User: The TipAS antibiotic-recognition domain-containing protein from Actinomycetes offers a mostly helical site where aromatic and aliphatic side chains lie among charged ones. How does a 67-residue minibinder cover that greasy surface while accommodating the polar groups?

The target sequence: MTDARAGVRPGSAAANELAERHRASVGAYFDCAHSMQVCLGRPFVTDPGYRAFYDGVAPGLAVWLRDVVDANARAHGVDPEAAVWE

The starting binder: MSFREFLRLPFPESTLREIREKLSEEQRERFRRRYREDVEELRRIFEEQGFEGLIRRRLRIWQEVLQ

Backbone model:
């Protein structure tokens, strides 16, 4: 589900803004579509190293990060469950 | 230990391979140039601030919610 980091929930306007800033930072490397960003968000929870690092920073942060990215993609018309690298 | 190495790189090497395979030749050149610049920036941050600096750099977008 979602974790309310300092009152910032996945899908909120504030969370979507943060997700867009993250997408823009990836944009320095390549034009990052929302579907591509969703693919980049999956390792936050599936890669043991990613998960250990972010959850070590704050409990539940890895899942929160993935959920924020997925919710922003939904707000832009992308289904996170169907997203592929395109 | 391995994610400490990850902190010194903009992207893990396995993720880079997948990204590179999907980029056009022109996009790969832009990617290589920016990647090199960021590796150098991360090296400078590590020299000045150690792993705390690298962690802060990695988390900077999310800092407002991490306090």

Reply: It has to match both shape and chemistry, because burying nonpolar surface is generally favorable, while burying an unpartnered polar group is costly. All structures and binding effects here come from computation rather than experiment. Each mutant is compared with the parent sequence, meaning the best design up to that point.

User: What happens with V to T at position 65 of the binder?

Reply: The modelled interface deteriorates. V65, in the binder's C-terminal loop, rests against target R5, V8 and W64, whereas the mutant cannot be placed reliably. Threonine has nearly the shape of valine but swaps a methyl for a hydroxyl, which suggests that polarity is unwelcome here.

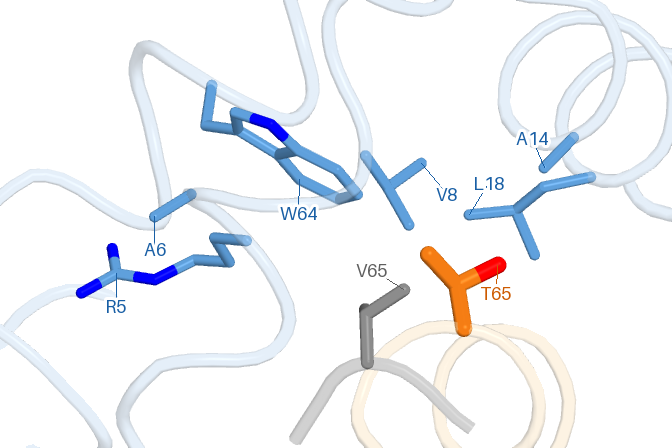
V to T at position 65, with the old side chain gray, the new one orange, and target residues including R5, V8 and W64 blue. In every panel, a dashed line is a polar contact in that particular model; the description keeps to bonds found in a majority of the models.

User: And K to Y at position 22?

Reply: This edit also makes the modelled interface deteriorate. K22, in the binder's second helix, lies against target W85, and with tyrosine the binding arrangement becomes uncertain. A flexible lysine may settle along the indole ring in a way that a rigid aromatic group cannot.

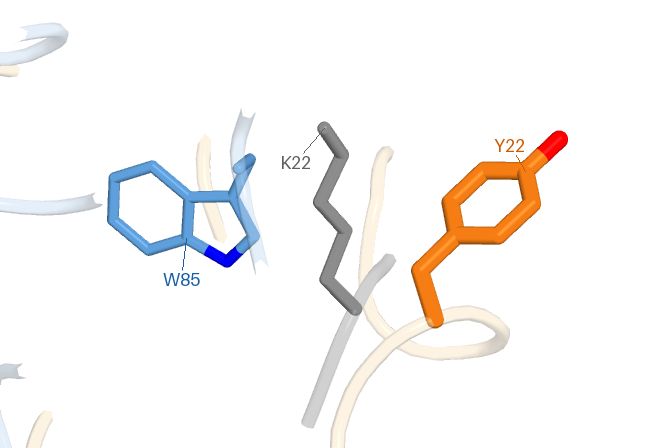
K to Y at position 22 beside target W85, with the mutant overlaid on the parent's pose.

User: What about R to Q at position 34?

Reply: The modelled interface improves, and Q34 enters the parent sequence. Both side chains reach from the binder's third helix to target A28 and Y29, so their contacts do not explain the gain. Possibly a smaller, neutral but still polar residue suits this arginine-rich stretch of the binder.

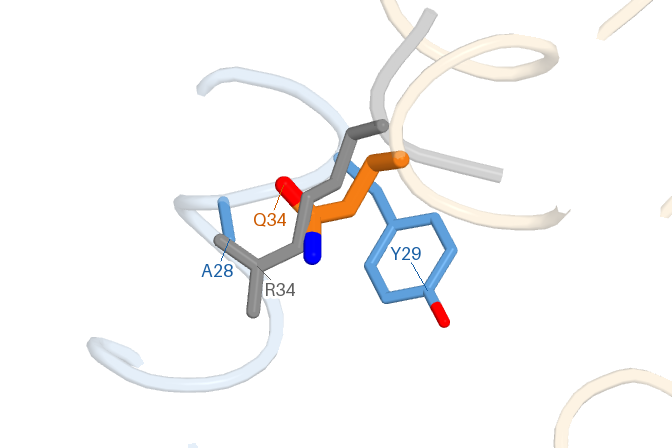
R to Q at position 34, with target A28 and Y29.

User: How does P to E at position 12 fare?

Reply: The modelled interface deteriorates sharply. P12, in the loop after the binder's first helix, sits against target Y50, and the mutant has no dependable pose. Proline both restrains the backbone and offers a nonpolar ring to the tyrosine, and a flexible, charged glutamate probably sacrifices both benefits.

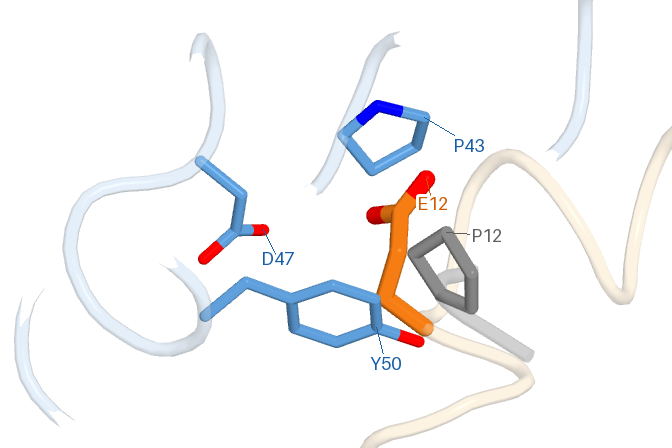
P to E at position 12, with target P43, D47 and Y50.

User: What does L to M at position 66 do?

Reply: It causes the modelled interface to deteriorate. L66, in the binder's C-terminal loop, touches target V57 and L61, while methionine keeps only L61. Binder F3 picks up a contact with target F53, but that apparently cannot make up for losing a branched side chain that spans both aliphatic partners.

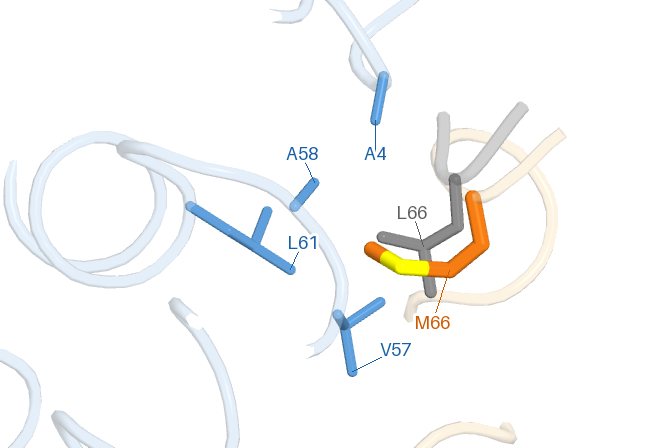
L to M at position 66, with target V57, A58 and L61.

User: How about V to F at position 65?

Reply: Here the modelled interface deteriorates. Phenylalanine retains target R5 and V8 but trades W64 for L18. Elsewhere, binder F3 meets target F53 and binder F6 meets target G49. The ring seems to sit differently from valine, so extra hydrophobic surface need not mean a better fit.

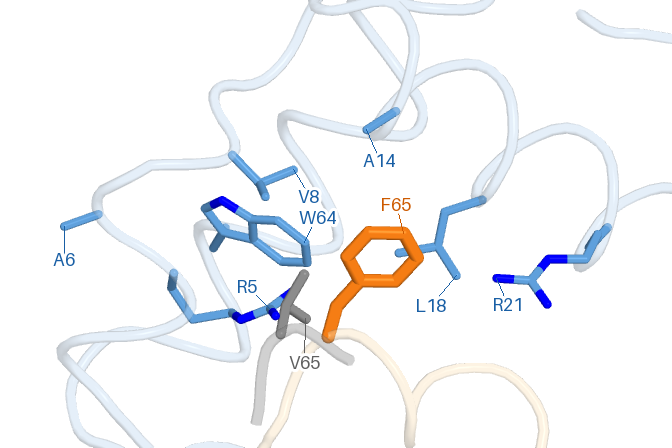
V to F at position 65, with target R5, V8, L18 and W64.

User: And L to W at position 66?

Reply: The modelled interface deteriorates with this edit too. Tryptophan holds on to target L61 but touches A58 in place of V57. Binder F3 gains target F53, and binder R30 adds a hydrogen bond to the backbone of target A28. Methionine and tryptophan both give up V57, which points to that contact as part of leucine's advantage.

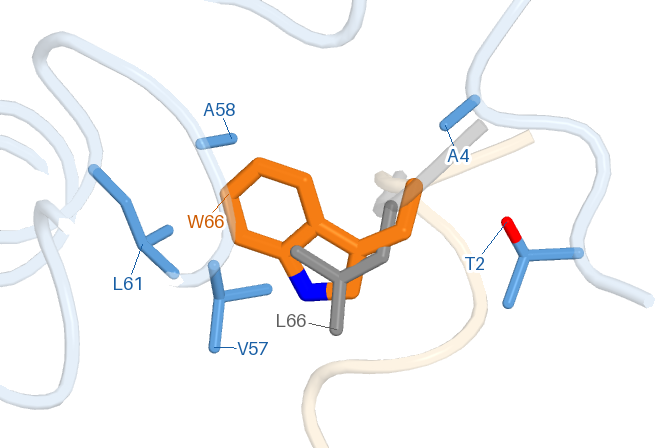
L to W at position 66, with target V57, A58 and L61.

User: What comes of Q to F at position 34?

Reply: A large deterioration of the modelled interface. Glutamine lies against target A28 and Y29, but the phenylalanine mutant finds no convincing placement. Since arginine and glutamine both support a pose, the position may need a flexible side chain with a polar tip, even beside a target aromatic ring.

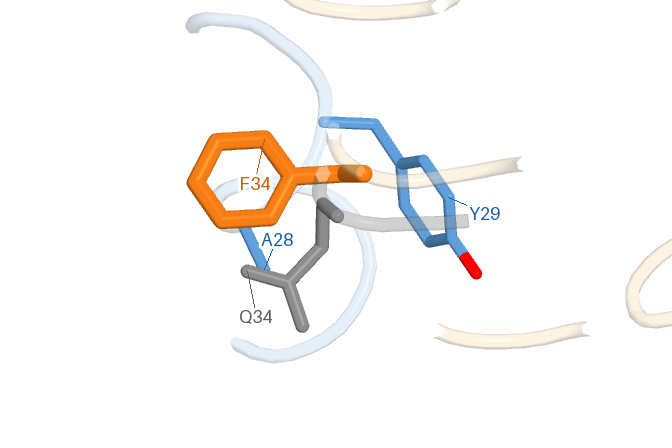
Q to F at position 34, with target A28 and Y29.

User: What happens with R to K at position 30?

Reply: The modelled interface holds about steady, and the parent sequence keeps arginine. From the binder's third helix, R30 hydrogen-bonds to the backbone of target G27, leans on Y29 and forms a salt bridge with D31. Lysine only grazes target G27, A28 and Y29, while binder F3 gains target F53. Retaining the positive charge may be enough, or the gain elsewhere may offset the lost bonds.

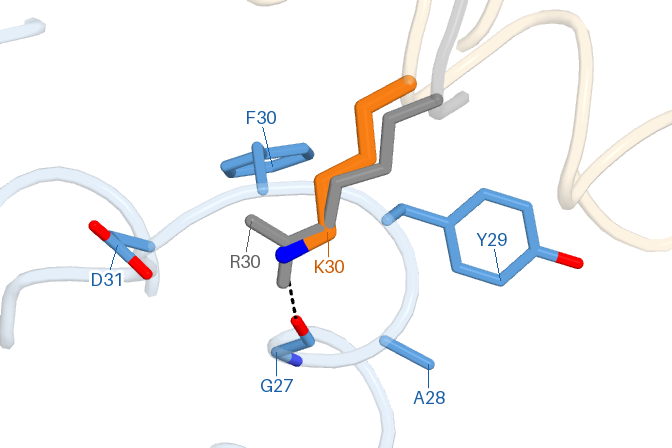
R to K at position 30, with target G27 through D31.

User: And W to N at position 62?

Reply: The modelled interface deteriorates severely. W62, in the binder's C-terminal loop, nestles among target L18, H22, W64 and L65, and no trustworthy pose emerges with asparagine. A small polar amide presumably leaves much of this largely hydrophobic pocket unfilled.

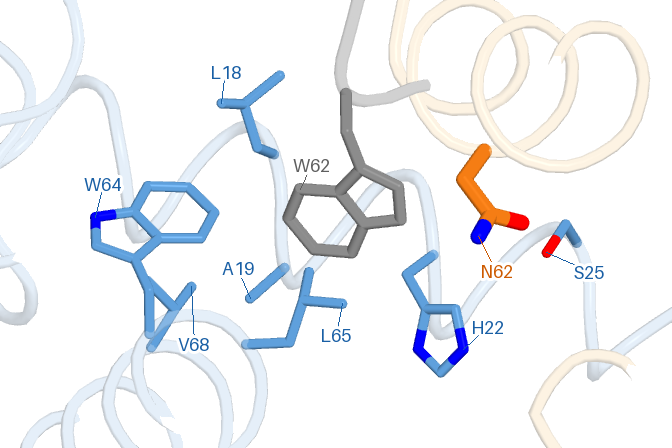
W to N at position 62, overlaid on the parent's pose, with target L18, H22, W64 and L65.

User: How does V to L at position 65 turn out?

Reply: The modelled interface deteriorates greatly. Valine's fit against target R5, V8 and W64 gives way to an uncertain placement. Taken with threonine and phenylalanine, this suggests a need for a side chain that is both compact and nonpolar. The contacts do not explain why leucine fares worse than the larger phenylalanine.

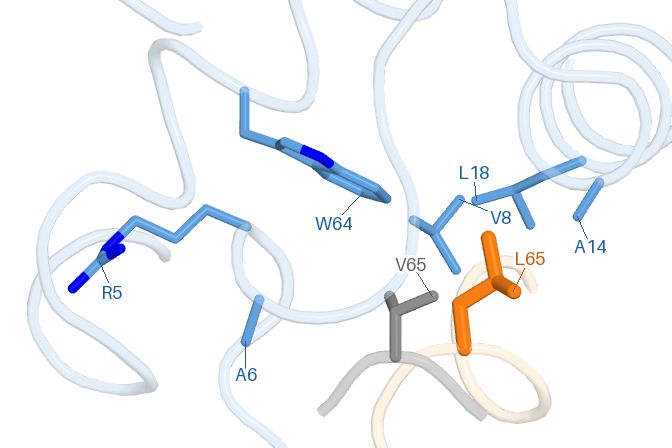
V to L at position 65, with target R5, V8 and W64.

User: What about F to W at position 11?

Reply: With this edit the modelled interface improves, so W11 joins Q34 in the parent sequence. In the loop between the binder's first two helices, phenylalanine touches target Y29, whereas tryptophan reaches both Y29 and F30. Binder R30 also gains a hydrogen bond to the backbone of target A28. The broader indole probably covers this aromatic patch more completely.

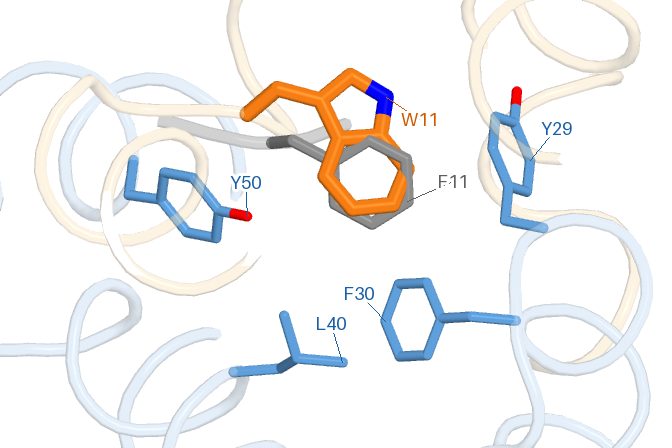
F to W at position 11, with target Y29, F30, L40 and Y50.

User: What does R to M at position 30 do?

Reply: It makes the modelled interface deteriorate steeply. In the parent sequence, R30 bonds to the backbone of target G27 and A28, lies against Y29 and F30, and pairs with D31. The methionine mutant lacks a reliable pose. Because lysine is tolerated in an earlier parent sequence, positive charge near D31 seems to matter more than arginine's exact bonds.

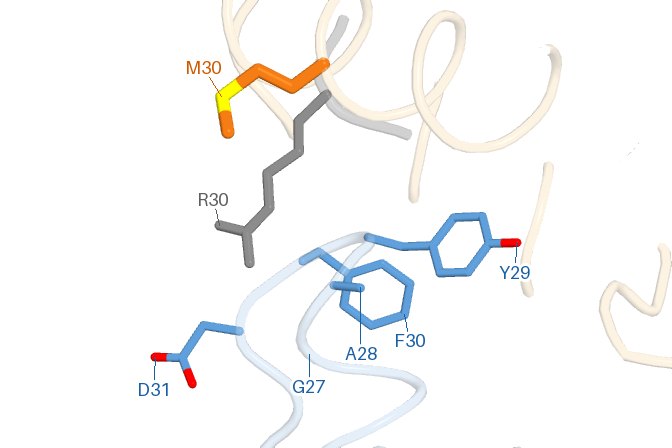
R to M at position 30, with target G27 through D31.

User: And I to W at position 19?

Reply: The modelled interface deteriorates by a wide margin. I19, on the binder's second helix, contacts target F30, and with tryptophan the complex is no longer predicted with confidence. The indole may simply be too bulky here, even though the same target residue accommodates one from binder position 11.

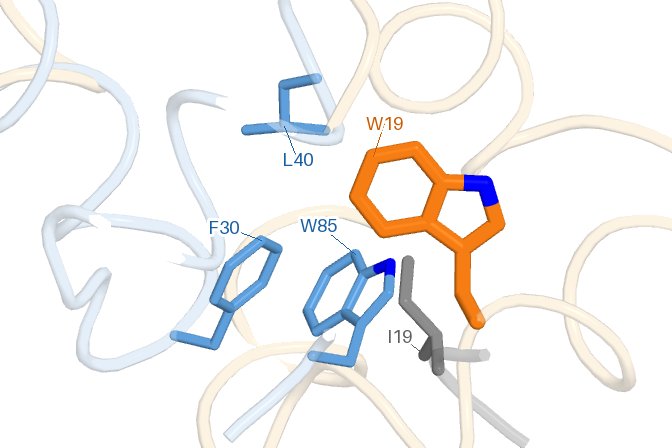
I to W at position 19, overlaid on the parent's pose, with target F30, L40 and W85.

User: How about Q to W at position 67?

Reply: The modelled interface deteriorates. The binder's terminal glutamine has no lasting target contact, and tryptophan merely brushes target V57. Binder T15 gains target L40, but binder L66 loses V57 and binder R58 loses target F53. The ring appears to disturb its neighbour's packing while adding little of its own.

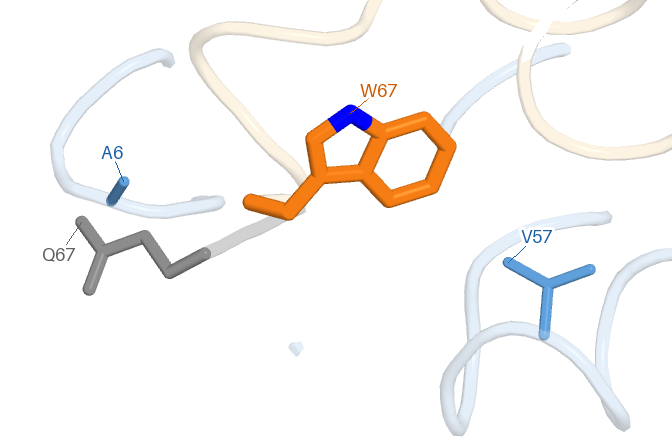
Q to W at position 67, with target A6 and V57.

User: What happens with P to R at position 10?

Reply: The modelled interface improves greatly, and R10 is carried into the parent sequence. At the end of the binder's first helix, proline makes a backbone hydrogen bond to target Y50. Arginine preserves it and adds a hydrogen bond to target S25. Binder L9 and T15 gain contacts with target G49 and L40, respectively, while binder R30 loses its bond to target A28 and binder R58 leaves target F53. Arginine's reach to a polar partner probably helps, and removing proline may also let the helix settle differently, but this mutant cannot separate the two effects.

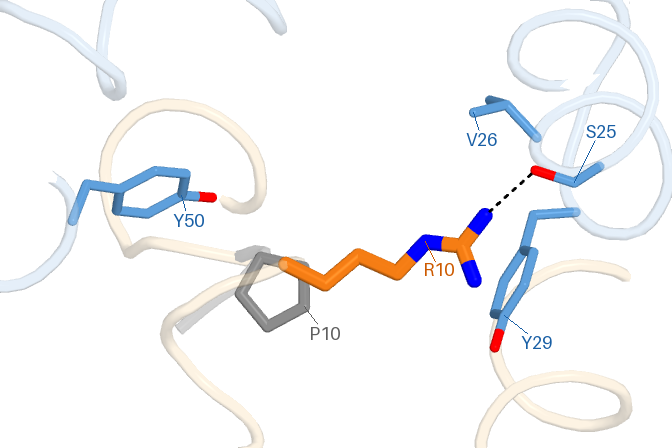
P to R at position 10, with target S25, V26, Y29 and Y50.

User: Which design is best overall?

Reply: The one combining R to Q at position 34, F to W at position 11 and P to R at position 10. Its modelled interface improves greatly on the starting one and is predicted with confidence.

Its sequence is: MSFREFLRLRWPESTLREIREKLSEEQRERFRRQYREDVEELRRIFEEQGFEGLIRRRLRIWQEVLQ

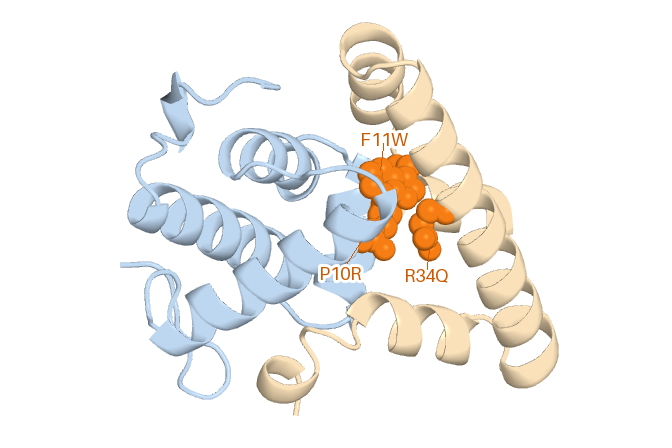
The whole final complex, with the target pale blue, the binder pale orange and the side chains that differ from the start as orange spheres.

User: So what does this target want from a binder?

Reply: The predictions favor closely fitted hydrophobic packing with a few well-placed polar groups. Target Y29 and F30 form an aromatic patch, suited by a broad ring at binder position 11 and a moderate aliphatic side chain at 19. The binder's C-terminal loop does best with tryptophan at 62, compact valine at 65 and leucine at 66 spanning target V57 and L61. Proline at 12 suits target Y50, and lysine at 22 suits target W85. Binder F6, L9, I55 and L59 cover the stretch from target G49 to V57, though no edit tests them.

Among polar positions, the predictions favor arginine at 10 reaching target S25, a positive charge at 30 near target D31, and neutral glutamine at 34. They disfavor polar replacements at 12, 62 and 65, larger side chains at 65, methionine at 30 or 66, and aromatic rings at 19, 22, 34, 66 or 67. Added bulk appears to help where it reaches a new partner while keeping that position's existing ones.